Biochemist: The target is an Smr/MutS family protein from Oscillospiraceae.

Target sequence: MAGCQIINIESGRPTVDVARARLNQSLRNAKSAGYTVAKVIHGYGSSGTGGAIKADVQRVLQQKRSAGQIKAYVKGEDFSPFDASARLIVERCPQMARDIDYNRQNHGVTIVLL

Starting minibinder: QKLSKREQFAKNMKRLKRFAKKNRDPEEVAAVIKAVREDLERLYGDSDDEDDADDKKYFQKELRKMLKALRKALAA

Co-folded model of the target and the binder:
């Protein structure tokens, strides 16, 4: 069942540039493999590399959505019925409503509709 | 401490009521109500537990009341 692919871009504490390259390649691979949704694990924080990676992920995903390369995305803290992108994600992949991060305000992930 | 299924959904219902009160677009409020109803079905849909069935009926009734009130307000 090709519902959600988990993509960890923070493992090994990479630089922002390395994390971005990993994000781009893994999203291409997930889409090519037929996944509907990707869960990007990037971490977070008020400072440090975790926060910088999250910020860059948001920037990159905004650009990809504008370019039509992804259909939608939502930060883990907003992954709930109260967010329009989250509702679209659950509509296209209903099992995401049972995902461990749904309604949990996990600041360390972003959910992407491929 | 993990919240029970009922407690978790009760928190969603409180949040929904606050969401609806914030001068939101009525069409968006309706979409959120529909999404919360669908989440209720997914959360409770396969349970044979009698308490779960009672909880589901309670929340279904509450969501129907909210939708009816919204439709009445839009018709005014």
């Amino acid at each position: 069942m090709a519902g959600c692919q988990i993509i960890n871009i923070e493992s090994g504490r990479p630089t922002v540039d390395v994390a971005r390259a990993r994000l781009n390649q893994s999203l291409r691979n997930a889409k090519s493999a037929g996944y509907t949704v990707a869960k990007v694990i990037h971490g977070y924080g008020s400072s440090g590399t975790g926060g910088a990676i999250k910020a860059d992920v948001q920037r990159v995903l905004q650009q990809k959505r504008s370019a039509g390369q992804i259909k939608a995305y939502v930060k883990g803290e907003d992954f709930s019925p109260f967010d329009a992108s989250a509702r679209l994600i659950v509509e296209r992949c209903p099992q995401m409503a049972r995902d461990i991060d749904y309604n949990r305000q996990n600041h360390g992930v972003t959910i992407v509709l491929l | 401490q993990k919240l029970s299924k009922r407690e978790q959904f009760a928190k969603n219902m409180k949040r929904l009521k606050r969401f609806a009160k914030k001068n939101r677009d009525p069409e968006e409020v309706a979409a959120v109500i529909k999404a919360v109803r669908e989440d209720l079905e997914r959360l409770y849909g396969d349970s044979d537990d009698e308490d779960d069935a009672d909880d589901k009926k309670y929340f279904q009734k509450e969501l129907r009341k909210m939708l009816k009130a919204l439709r009445k307000a839009l018709a005014a």

Structural biologist: Every structure and binding effect we discuss is computed, not measured.

Biochemist: So if I introduce A31→E into the binder, does predicted binding go down?

Structural biologist: Yes, it drops. A31, in the binder's second helix, only grazes the target's R87. Glutamate might seem a natural partner for arginine, but the variant cannot be placed reliably on the target. Perhaps the spot doesn't accommodate a longer, charged side chain. The starting design remains our reference.

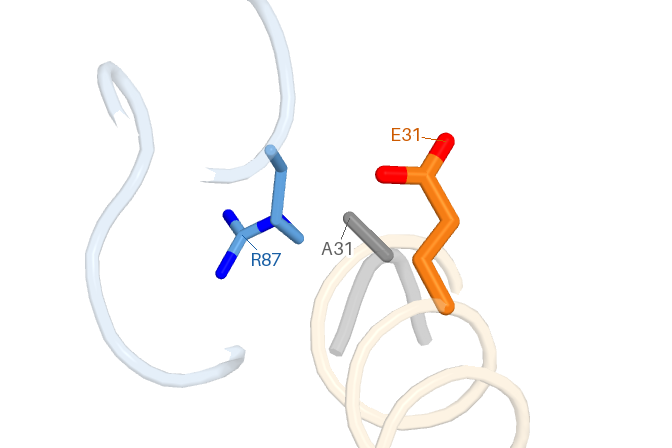
A31→E beside the target's R87, with the old side chain in gray, the new one in orange and target residues in blue. Dashes in these pictures mark polar contacts in a single prediction; the text follows the consensus of the predictions, so the two can differ.

Biochemist: Is the N12→T variant predicted to bind less or more avidly than the reference?

Structural biologist: Far more avidly. N12, in the first helix, makes only glancing contact with the target's F82 and N103. Threonine rests against F82 and hydrogen-bonds to N103. With both a methyl and a hydroxyl, it probably suits a spot where an aromatic ring lies beside a polar group. This variant becomes the reference.

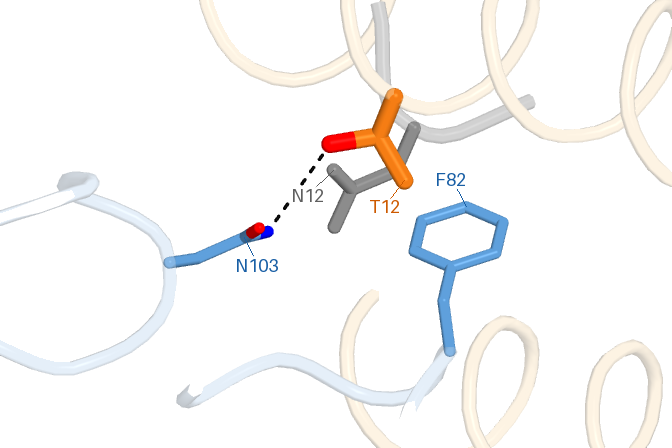
N12→T with the target's F82 and N103.

Biochemist: Does the E28→P variant hold on to the target more tightly?

Structural biologist: Seemingly not; its predicted grip loosens. E28, in the second helix, forms a salt bridge with the target's R87, whereas proline finds no lasting partner. Elsewhere, the binder's Q8 settles against the target's R104, and the binder's R42 against V90 and P94, but those gains apparently don't make up for the lost charge pair. We keep glutamate.

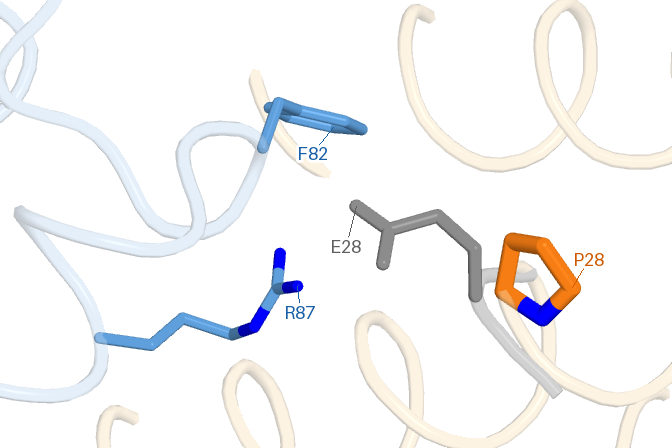
E28→P with the target's F82 and R87.

Biochemist: If I put in L16→K, does binding fall in the prediction?

Structural biologist: Yes, steeply. L16, in the first helix, lies against the target's F82, as do the binder's R15, F19 and V32. With lysine, no dependable bound arrangement emerges. I infer that this pocket around the ring needs leucine's nonpolar shape, so leucine stays.

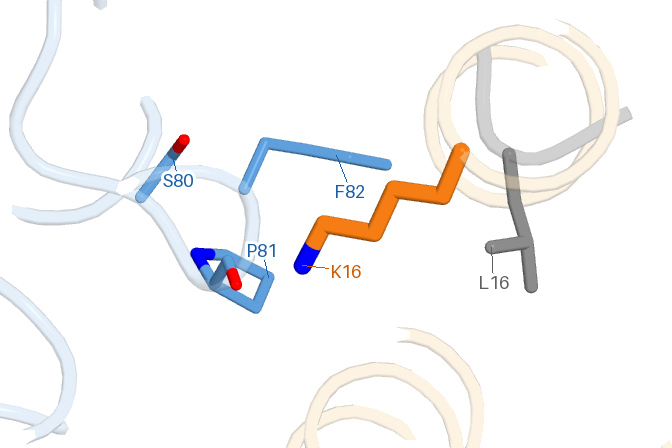
L16→K laid onto the earlier design's pose, with the target's S80, P81 and F82.

Biochemist: Should we expect D39→A to bind less or more avidly than the reference?

Structural biologist: Less avidly. D39, in the second helix, both leans on the target's Y102 and hydrogen-bonds to it. Alanine hardly reaches that tyrosine, and its side chain cannot accept a hydrogen bond. The binder's R42 picks up contact with the target's R98, but the missing polar link probably matters more. The reference stands.

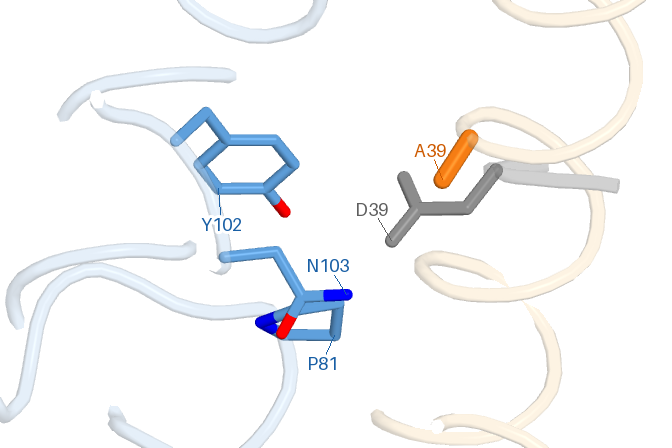
D39→A with the target's P81, Y102 and N103.

Biochemist: Does E28→Y give a tighter hold?

Structural biologist: Seemingly not; the modelled grip loosens a great deal. Tyrosine gives up the salt bridge to the target's R87 and instead hydrogen-bonds to the backbone of the target's F82. That looks like a poor trade. Both proline and tyrosine remove the negative charge, which suggests the charge is what this position contributes. E28 stays.

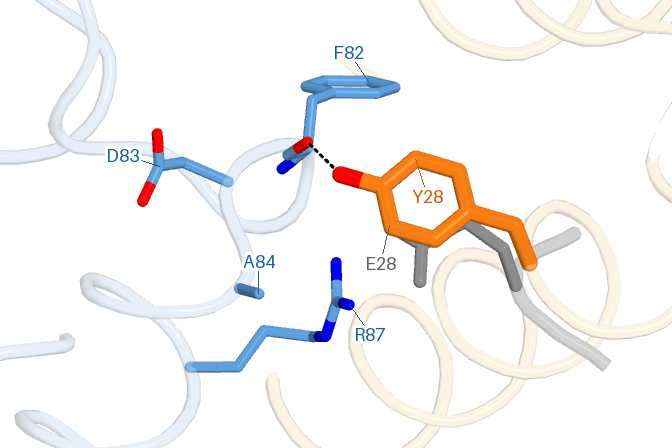
E28→Y with the target's F82, D83, A84 and R87.

Biochemist: And if I introduce Q8→F, does computed binding go down?

Structural biologist: No, it goes up. Q8, in the first helix, hydrogen-bonds to the target's R104. Phenylalanine gives that up and lies against both N103 and R104 in the same target loop. Polar residues offer surfaces too: an aromatic ring can cover an amide or the long side chain of arginine. That broader contact may be worth more than the hydrogen bond. The reference now carries F8 along with T12.

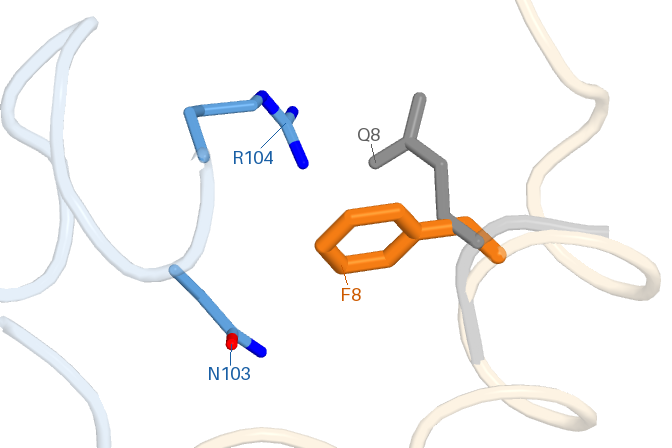
Q8→F with the target's N103 and R104.

Biochemist: Is L16→V predicted to bind less or more avidly than that new reference?

Structural biologist: Much less avidly. Valine still meets the target's F82, as leucine does, but the binder's F8 loses contact with the target's R104. Valine is shorter, branches next to the backbone and is less comfortable in a helix, so it may shift how the first helix sits. Being hydrophobic is apparently not enough, and we retain leucine.

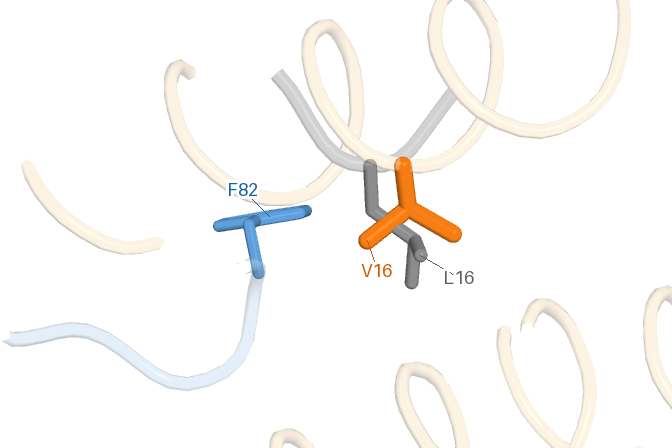
L16→V with the target's F82.

Biochemist: Does the D39→I variant grip the target more firmly?

Structural biologist: Apparently not; its predicted hold weakens. Isoleucine touches the target's P81, Y102 and N103, but loses aspartate's hydrogen bond to Y102. The second helix also rearranges its contacts. Its E28, V32 and V36 gain packing with the target's R87, P81 and F82 respectively, while its A35 leaves the target's R87 and its R42 leaves A97. As with alanine, I suspect nonpolar contact cannot replace the hydrogen bond. We keep D39.

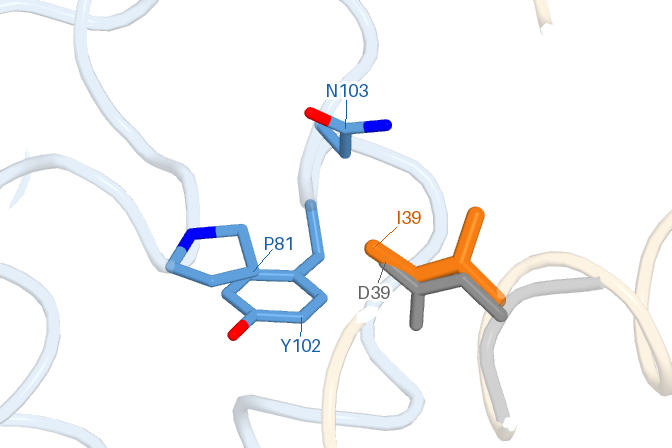
D39→I with the target's P81, Y102 and N103, the old binder laid onto the new pose.

Biochemist: If the next step is R37→Q, does predicted binding go down?

Structural biologist: No, it holds about steady. Position 37 is in the second helix, but neither arginine nor glutamine makes any persistent contact with the target. Exchanging one polar, helix-friendly residue for another away from the interface presumably changes little. The reference keeps R37.

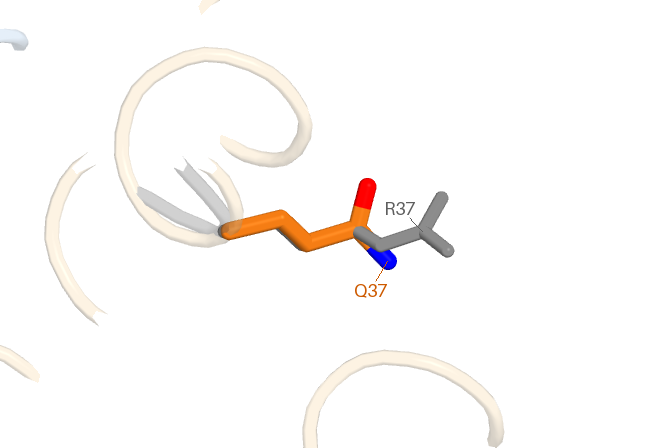
R37→Q, with no target residue close enough to be drawn.

Biochemist: What about L16→F: less or more avid than the reference?

Structural biologist: Far less avid, in the prediction. Phenylalanine lies against the target's F82 just as leucine does, so the contacts alone don't explain the loss. Two aromatic rings can pair well, but this larger, stiffer side chain may fit badly among the binder residues already surrounding F82. Leucine stays.

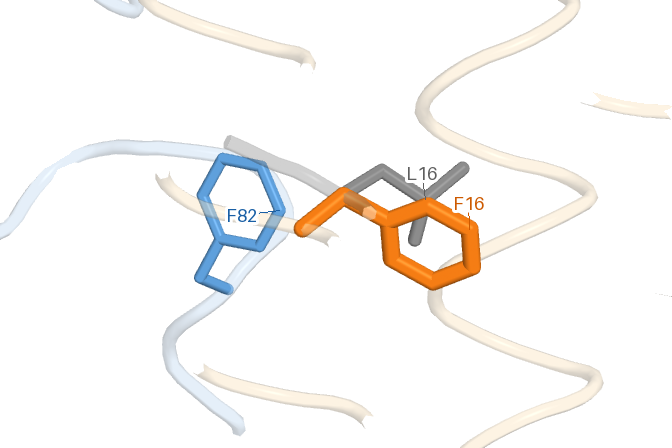
L16→F with the target's F82.

Biochemist: Does the A31→G variant hold on more tightly?

Structural biologist: Seemingly not; its computed grip is much looser. Glycine and alanine both just brush the target's R87, so again the contacts offer no explanation. Alanine strongly favors a helix, while glycine makes the backbone more flexible, and the mutation may unsettle the helix that presents E28 and V32 to the target. We keep alanine.

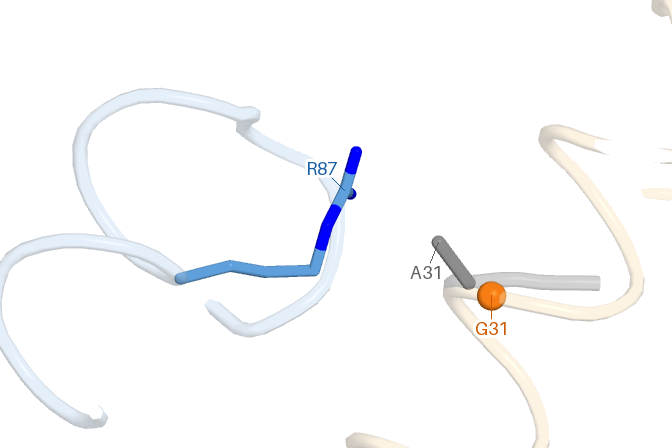
A31→G with the target's R87.

Biochemist: So if I introduce A31→W, does modelled binding go down?

Structural biologist: Yes, sharply. Alanine's light touch on the target's R87 gives way to a complex whose arrangement is too uncertain to read contacts from. Tryptophan may simply be too big. Taken with glutamate and glycine, this suggests position 31 needs something small that also supports the helix. The reference is unchanged.

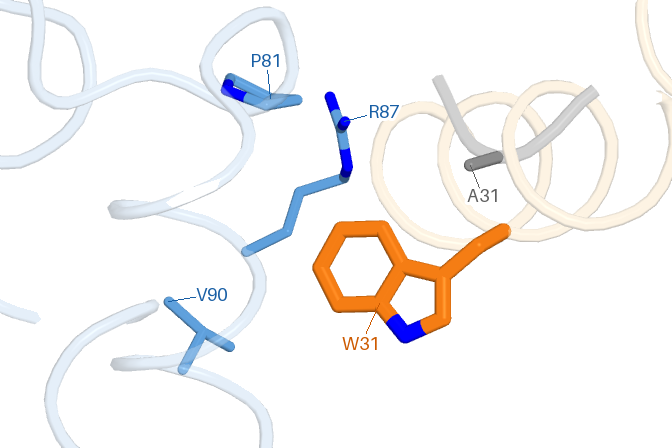
A31→W with the target's P81, R87 and V90.

Biochemist: Is V32→A expected to bind less or more avidly than the reference?

Structural biologist: Less avidly. V32, in the second helix, presses against the target's F82, whereas alanine only skims P81, F82 and R87. The binder's T12 also loses its contact with F82. There are gains: the binder's R15 hydrogen-bonds to the target's N103, and the binder's A31 and V36 settle against R87 and F82 respectively. Still, the smaller side chain probably leaves the pocket around the ring less snug. Valine stays.

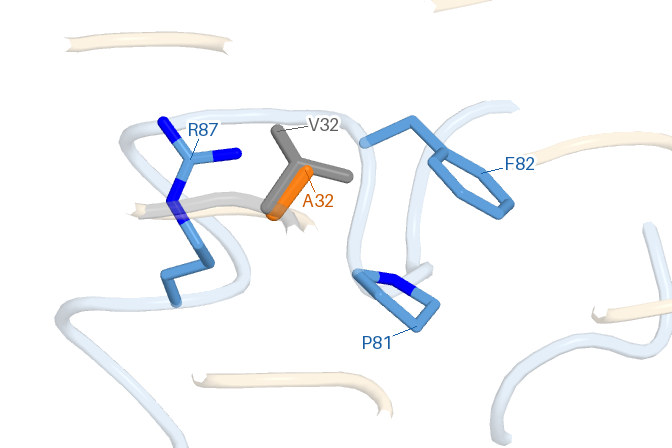
V32→A with the target's P81, F82 and R87.

Biochemist: Does L16→Q tighten the hold on the target?

Structural biologist: Seemingly not; the predicted grip is far weaker. Leucine's contact with the target's F82 is replaced by no trustworthy placement of the binder at all. Glutamine is near leucine in size and is uncharged, so its polarity is the likely trouble. Alongside lysine, valine and phenylalanine, it points to a site selective for both shape and nonpolar character. We retain L16.

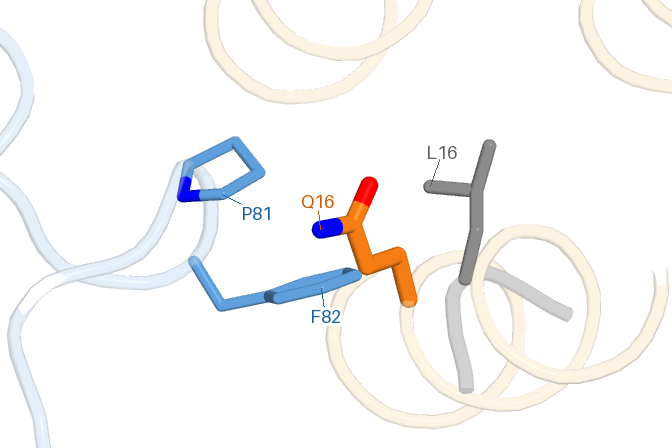
L16→Q laid onto the earlier design's pose, with the target's P81 and F82.

Biochemist: If I introduce R42→I, does predicted binding go down?

Structural biologist: No, it rises. R42, in the second helix, rests on the target's A97, but its positive charge sits close to the target's R98. Isoleucine removes that charge and lies against R98 itself, presumably along its hydrocarbon stretch. Relief of repulsion and the new contact could both contribute; this mutation doesn't separate them. The reference takes on I42.

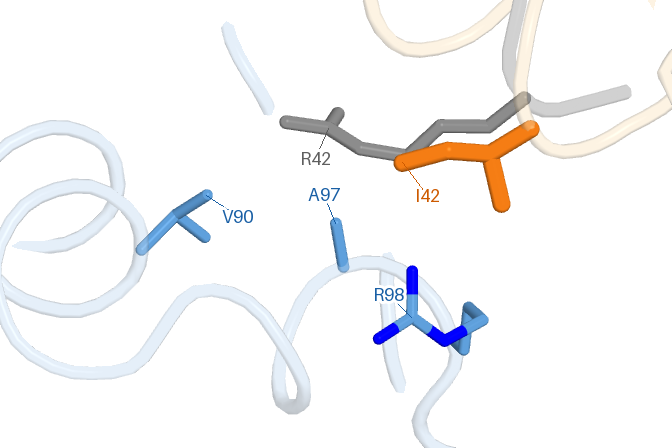
R42→I with the target's V90, A97 and R98.

Biochemist: Which design comes out best overall?

Structural biologist: The one combining N12→T, Q8→F and R42→I. It is predicted to bind far better than the starting design, and its interface is modelled with confidence.

Its sequence: QKLSKREFFAKTMKRLKRFAKKNRDPEEVAAVIKAVREDLEILYGDSDDEDDADDKKYFQKELRKMLKALRKALAA

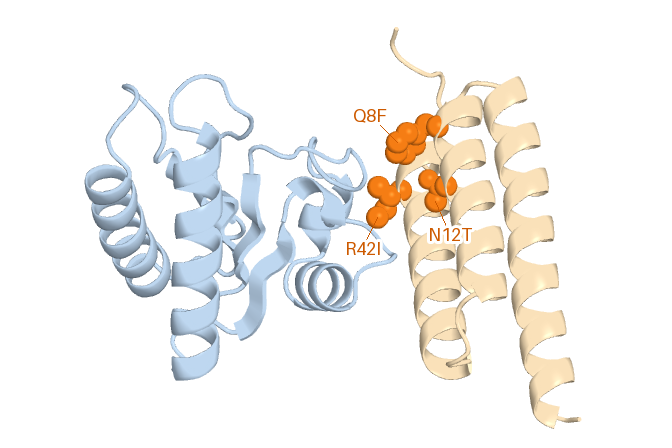
The whole final complex, with the target in pale blue, the binder in pale orange and side chains that differ from the start as orange spheres.

Biochemist: What does this target want from a binder?

Structural biologist: The predictions favor a close-fitting, largely nonpolar pocket for the target's F82, formed by the binder's T12, R15, L16, F19 and V32. The binder's A35 and V36 cover the neighboring P81, with A35 also meeting R87. Leucine is preferred at 16 over every alternative tried, and valine at 32 over alanine. R15, F19, A35 and V36 are never mutated, so their preferences remain open.

Around that pocket, they favor specific polar partners: threonine at 12 for the target's N103, glutamate at 28 for its R87, and aspartate at 39 for its Y102. They also favor nonpolar cover for two target arginines, with phenylalanine at 8 against R104 and the adjacent N103, and isoleucine at 42 against R98.

They disfavor polar or differently shaped side chains at binder position 16, glycine or large residues in place of A31, loss of either acid at 28 and 39, and probably a positive charge facing the target's R98. Touching more target residues does not by itself improve predicted binding; fit and the right chemical partner appear to matter more.